A minibinder against region 4 of a bacterial sigma factor

The starting design was a 63-residue, three-helix minibinder that could not be placed with any confidence on its target, a bacterial RNA polymerase sigma factor 70 region 4 type 2 domain-containing protein.

Target, possibly one domain of the full protein: MRNKAQYSLDCDDGIEYSACQHEPSPQELLERKELFYHLWNALNSLPEVQGVRVEAHLILGKSYTRIAKEQGADRSAVRRSVKRGKTAMKKYLKKVL

Starting design: MPESIVDLLPPEARAEFERKVAEAEARPPENSEERRRQLFEAAFFGEGADPELFLEVLARDDQ

Computed backbone of the complex, before any changes:
Amino acid sequence: MRNKAQYSLDCDDGIEYSACQHEPSPQELLERKELFYHLWNALNSLPEVQGVRVEAHLILGKSYTRIAKEQGADRSAVRRSVKRGKTAMKKYLKKVL
Amino acid sequence: MPESIVDLLPPEARAEFERKVAEAEARPPENSEERRRQLFEAAFFGEGADPELFLEVLARDDQ
């Protein structure tokens, strides 16, 4: 028996279905791009060392201990930097979101 | 409970992101800002990634 049209059942090419909620609309893509822009600016607004630590921990998934070893820094200083960076980014984002 | 964006990525997106991280660590950066941007974009706009994941990570307590 032929597999037909499970894709077509949800979306019909002849109908403006915006109800095809499986893929983002042009407006949703624009909103995601704007959120990325704000997140990028928030991260880069941090002091350079703090920003590197936030990126390493939150984005790259590195432990505080690993970051401290790589930077020749104290683990608690790294943790404090990341905590301060998260707080600053949250404050920035409250203004723009 | 320490969490990062990597912990929230779907498996395929996580594998791709980890490969890009390994590439960045294996090669000297020609431009550290550009490499940061590429990794940031991979984390947020790669296959299956979403910038709202970063909002979730930021909202979690750092305890």
């Amino acid at each position: 028996m032929r597999n037909k049209a499970q894709y077509s059942l949800d979306c019909d090419d002849g109908i403006e279905y915006s109800a095809c909620q499986h893929e983002p609309s042009p407006q949703e893509l624009l909103e995601r791009k704007e959120l990325f822009y704000h997140l990028w600016n928030a991260l880069n607004s941090l002091p350079e060392v703090q920003g590197v630590r936030v990126e390493a921990h939150l984005i790259l998934g590195k432990s505080y201990t690993r970051i401290a070893k790589e930077q020749g820094a104290d683990r608690s200083a790294v943790r404090r930097s990341v905590k301060r960076g998260k707080t600053a980014m949250k404050k920035y984002l409250k203004k723009v979101l | 409970m320490p969490e990062s964006i990597v912990d929230l990525l779907p498996p395929e997106a996580r594998a791709e992101f980890e490969r890009k991280v390994a590439e960045a660590e294996a090669r000297p950066p020609e431009n550290s800002e550009e490499r940061r941007r590429q990794l940031f974009e991979a984390a947020f706009f790669g296959e299956g990634a979403d910038p709202e994941l970063f909002l979730e990570v930021l909202a979690r307590d750092d305890q």

Nothing was measured at the bench; every structure and outcome was computed. Each step made replacements in the best design so far, the incumbent. Residues are the binder's unless assigned to the target.

As a result of Ser32→Pro + Glu33→Leu + Arg60→Gln, predicted affinity was gained, and the variant became the incumbent. A defined pose emerged, with Leu33 of helix 2 against target Trp40 and Gln60 of helix 3 making a backbone hydrogen bond to target Lys86. Pro32 had no consistent partner. Leucine plausibly suited an indole better than glutamate, but the credit could not be divided.

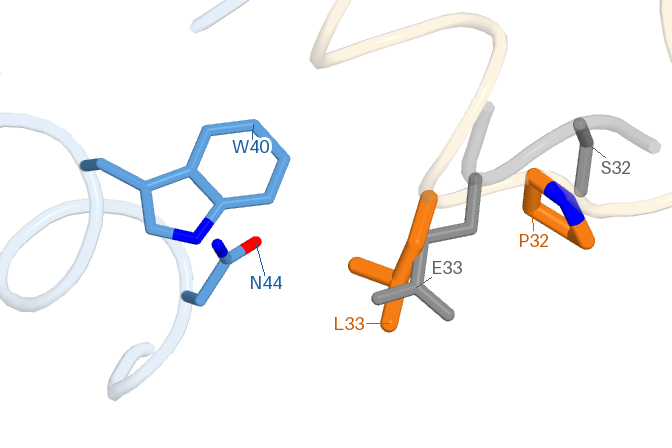
Glu33→Leu and Ser32→Pro near target Trp40 and Asn44, with old side chains gray, new ones orange and target residues blue. Each close-up shows one of several predicted models, with close polar atoms joined by dashes; the text goes by what most predictions agree on, which may be fewer bonds.

Variant Ile5→Tyr + Phe44→His + Leu55→Ile behaved in the model as a compromised binder and was dropped. Ile5 had lain against target Ile59, Phe44 against target Phe36 and Leu39, and Leu55 against target Leu35. No reliable pose remained, perhaps because polar groups had entered a greasy interface.

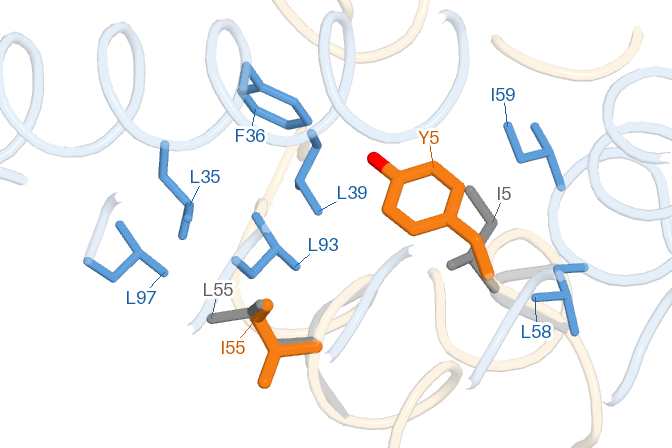
Leu55→Ile and Ile5→Tyr with target Leu35, Leu58 and Ile59.

The binder with Leu58→Asp was predicted to underperform the incumbent badly. This helix 3 leucine had rested on target Lys86 and Met89, whereas the aspartate variant could not be placed. Despite the nearby lysine's charge, the site seemed to want a hydrocarbon surface.

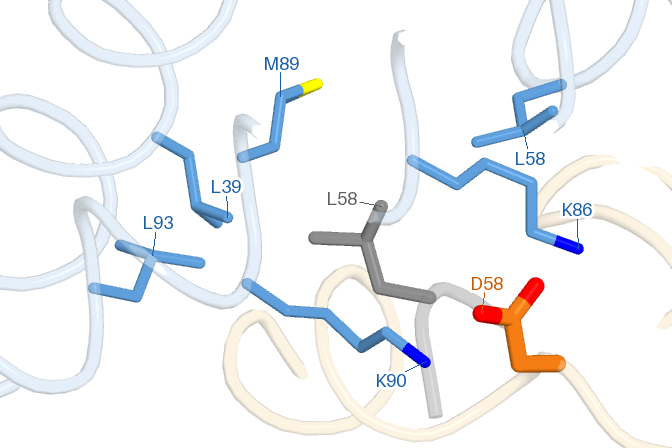
Leu58→Asp laid onto the earlier pose, near target Lys86, Met89 and Lys90.

The computed affinity of the Glu3→His variant came out about even with the incumbent, which stayed. The loop glutamate had leaned on target His57, while histidine only grazed target Leu58. Neither contact appeared to matter much.

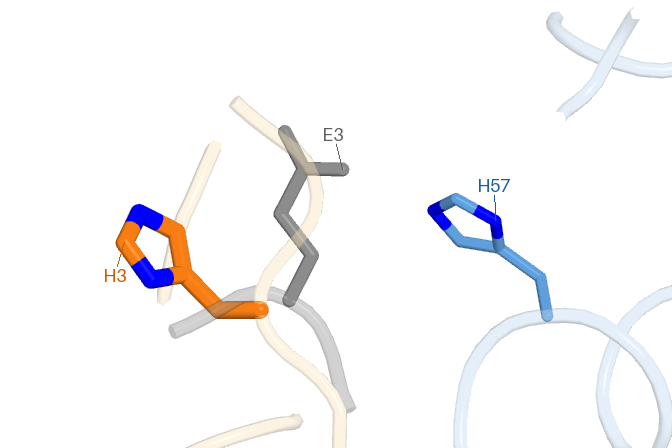
Glu3→His beside target His57.

With Phe17→Ile + Phe54→Trp, the binder was expected to bind much as before, and the pair was not kept. Position 17 exchanged packing on target Ile59 for a glancing touch of target Leu60. Trp54 retained target Leu39 and Ile59 but lost target Leu58 and Met89. Helix 3 also let go of target Leu35, while Val6 gained a backbone hydrogen bond to target Ile59 and Glu25 a salt bridge to target Arg66. Gains and losses may have cancelled.

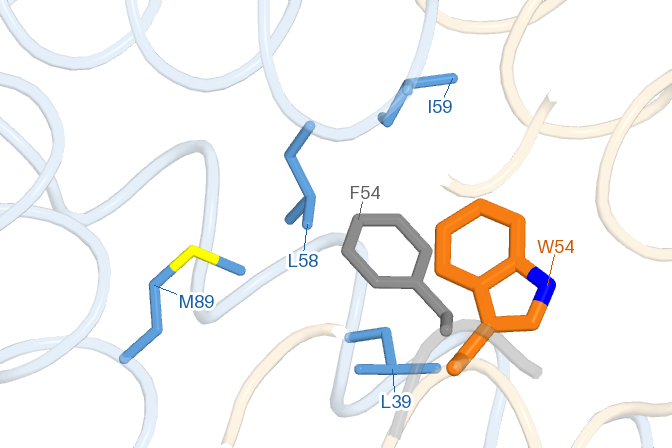
Phe54→Trp among target Leu39, Leu58, Ile59 and Met89.

As a result of Arg36→Glu, predicted affinity was lost, and the incumbent stood. From helix 2, the arginine had lain along target Trp40 and Leu43, hydrogen-bonded to target Asn44 and paired with target Glu55. Glutamate gave no dependable pose, probably because it was shorter and set acid against acid.

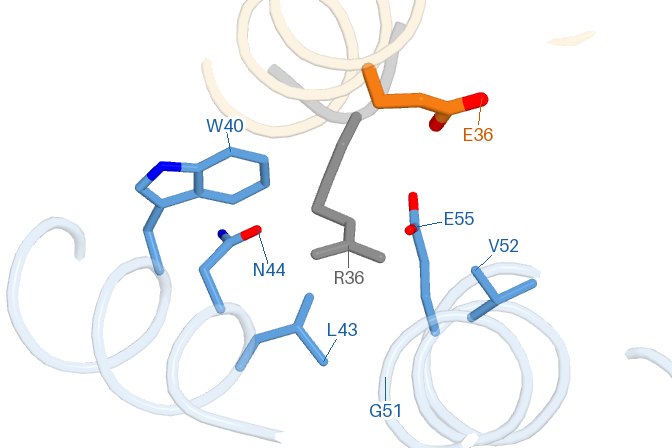
Arg36→Glu with target Trp40, Leu43, Asn44 and Glu55.

Variant Arg37→Leu + Phe54→Leu behaved as an improved binder in the prediction and was carried forward. Arg37 had touched only target Trp40; leucine reached target Phe36 as well. Leu54 kept target Leu39 and Leu58 but gave up target Ile59 and Met89. Elsewhere, Glu25 paired with target Lys62, and Leu33 left target Trp40. Nonpolar cover for the aromatic rings was a tempting explanation, although neither replacement was tried alone.

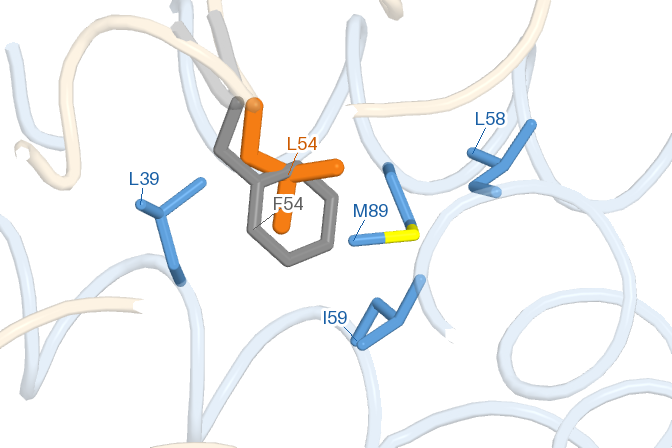
Phe54→Leu among target Leu39, Leu58, Ile59 and Met89.

The binder with Phe17→Asn + Arg36→His + Phe45→Tyr fell far below the incumbent in predicted binding. Phe17 had covered target Ile59, Phe45 had met target Phe36, and Arg36 had bridged to target Glu55; now there was no trustworthy pose. Histidine lacks arginine's reach and dependable charge, but the added polarity at the other positions could also have hurt.

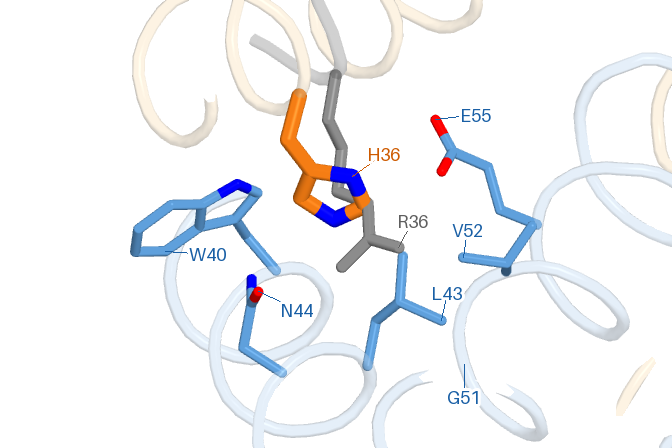
Arg36→His with target Trp40, Leu43, Asn44 and Glu55.

The modelled affinity of the Leu53→Asn variant came out ahead, making it the incumbent. Neither side chain at this helix 3 position consistently touched the target, so the effect was presumably indirect. Phe17 gained target Leu60, Leu33 regained target Trp40 and Glu25 paired with target Arg66, while Arg35 lost its salt bridge to target Glu55.

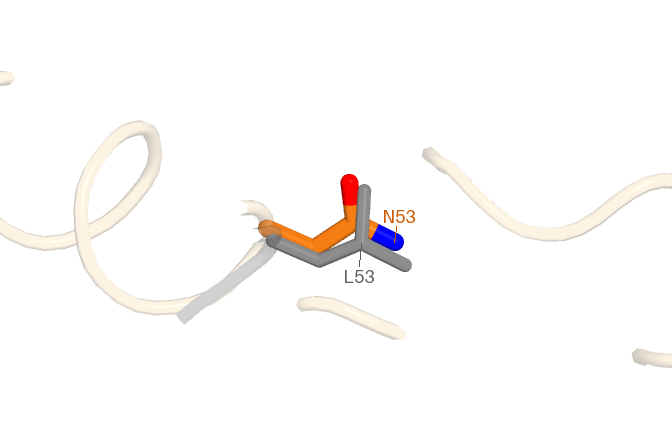
Leu53→Asn, with no target residue close enough to draw.

With Phe40→Tyr + Ala43→Ser, the binder was expected to bind far less avidly, and both were discarded. Phe40, on helix 2, had nestled among target Phe36, Leu39, Trp40, Leu43 and Ile59. Tyrosine lost target Leu39, and serine lost alanine's faint touch of target Ile59. The salt bridge from Asp61 to target Lys90 also went. Each replacement brought a hydroxyl toward a nonpolar surface, and either could have been costly.

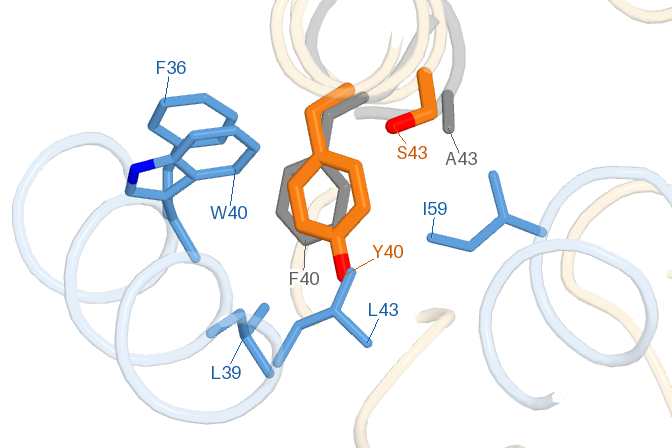
Phe40→Tyr + Ala43→Ser with target Phe36, Leu39, Trp40, Leu43 and Ile59.

Phe40→Leu alone cost predicted affinity and was not kept. Leucine still met target Phe36 and Trp40 but no longer reached target Leu39, Leu43 or Ile59. Although contacts shifted elsewhere too, the simplest reading was that this site needed the ring's bulk as well as its hydrophobicity.

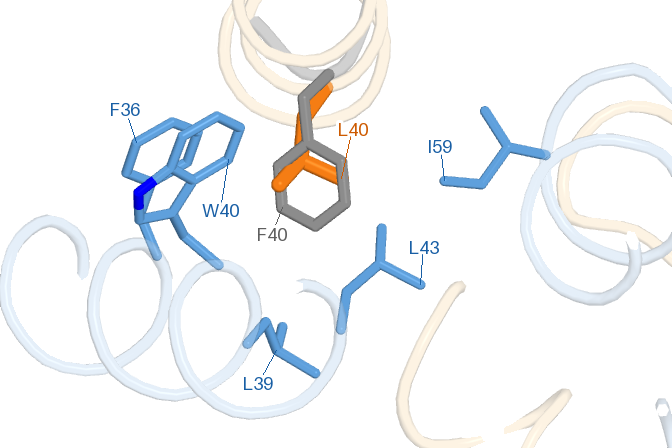
Phe40→Leu with target Phe36, Leu39, Trp40, Leu43 and Ile59.

Variant Asp50→Ser was modelled as an improved binder and took over as incumbent. This loop position had no lasting target contact before or after. Its neighbours did change, Pro51 gaining target Phe36 and Glu52 gaining target Leu35, while Asp61 lost its bridge to target Lys90. Serine may have let the start of helix 3 settle closer.

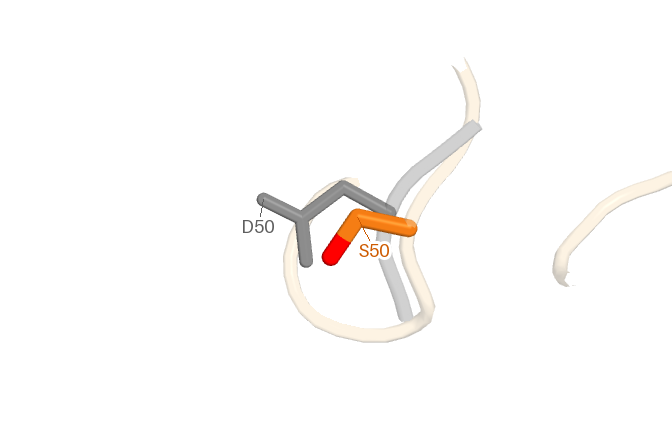
Asp50→Ser, with no target residue within drawing distance.

The binder with Val21→Ile + Asn31→Ser was predicted to underperform the incumbent by a wide margin. Position 21, in helix 1, stayed on target Leu60, and loop position 31 remained without a regular partner. However, Phe17 came off target Ile59 and Leu60, and Ser4 lost its hydrogen bond to the backbone of target Leu58, suggesting that this edge had loosened.

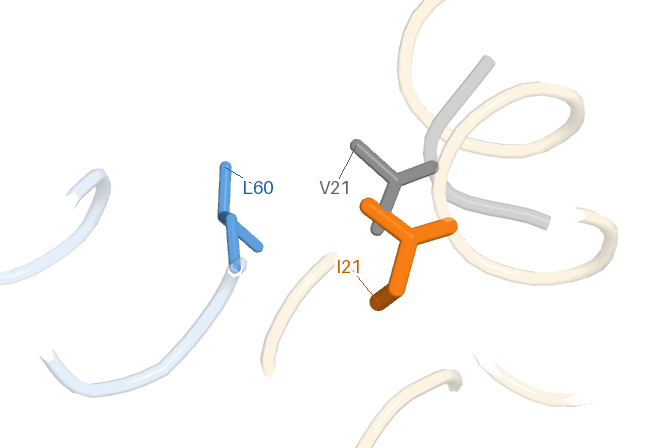
Val21→Ile beside target Leu60, with the old binder laid onto the new pose.

Set against the incumbent, the computed affinity of Phe17→Met + Leu37→Tyr came out far behind. Methionine only brushed target Ile59 and Leu60, where the ring had packed. Tyr37 kept leucine's partners, target Phe36 and Trp40, and Ser4 gained a hydrogen bond to the backbone of target Gly61. Since Phe17 had earlier been replaced without net cost, albeit in another pair, I would not blame methionine alone.

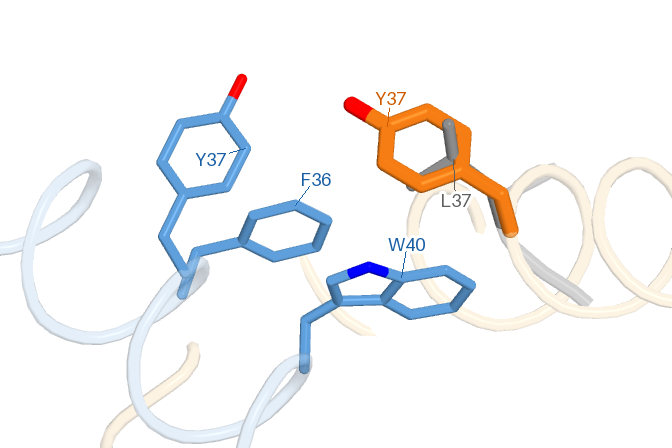
Leu37→Tyr with target Phe36, Tyr37 and Trp40.

With Pro29→Ala + Arg35→Lys, the binder was expected to bind less avidly, leaving the incumbent in place. Neither position held the target steadily, before or after. Phe17 again left target Ile59 and Leu60, and Ser4 lost its hydrogen bond, despite gains such as Leu54 reaching target Ile59. Removing proline might have slackened the loop, but local contacts offered no explanation.

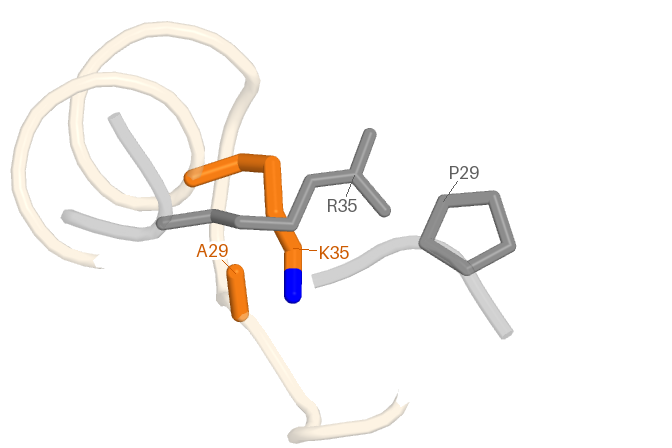
Pro29→Ala + Arg35→Lys, with the old binder laid onto the new pose and no target residue near enough to draw.

As a result of Val21→Ile alone, much predicted affinity was lost, and the variant was rejected. Isoleucine still touched target Leu60, and Leu54 gained target Ile59, but the same Phe17 packing and Ser4 hydrogen bond disappeared. The earlier loss therefore did not require Asn31→Ser. The extra carbon probably wedged helix 1 outward.

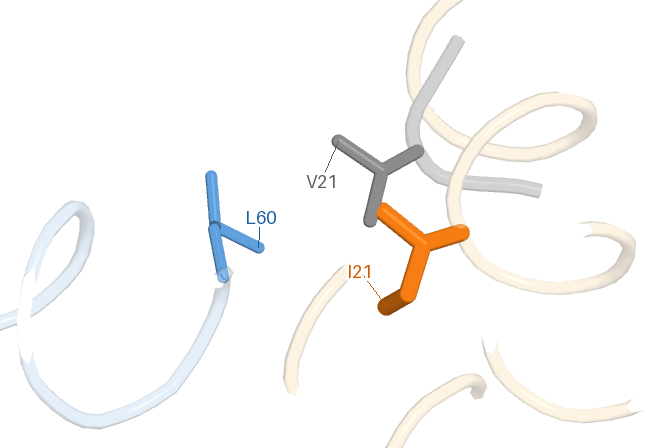
Val21→Ile beside target Leu60.

The best design was the incumbent established by Asp50→Ser, which also carried Ser32→Pro + Glu33→Leu + Arg37→Leu + Leu53→Asn + Phe54→Leu + Arg60→Gln. It had a confidently modelled interface and was predicted to bind far better than the start.

Final design: MPESIVDLLPPEARAEFERKVAEAEARPPENPLERRLQLFEAAFFGEGASPENLLEVLAQDDQ

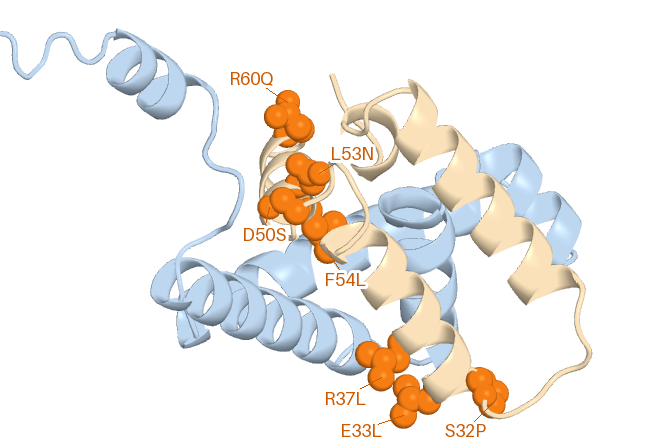
The whole final complex, target pale blue and binder pale orange, with side chains that differ from the start as orange spheres.

The predictions favored a broad nonpolar face centred on helix 2. Phe40 filled the patch around target Phe36, Leu39, Trp40, Leu43 and Ile59, while Leu33, Leu37, Phe44 and Phe45 covered its aromatic rings. Arg36 supplied a long, positive side chain for target Asn44 and Glu55. On helix 3, Leu54 met target Leu39 and Leu58, and the binder's Leu58 lay on target Lys86 and Met89. On helix 1, Phe17 and a compact Val21 covered target Ile59 and Leu60, with Ser4 and Ile5 hydrogen-bonding to the adjacent target backbone. Just off the interface, neutral polar residues were preferred at 50 and 53. The predictions argued against acids at 36 or 58, a smaller side chain at 40, extra bulk at 21 and, less certainly, new polar groups on the hydrophobic face.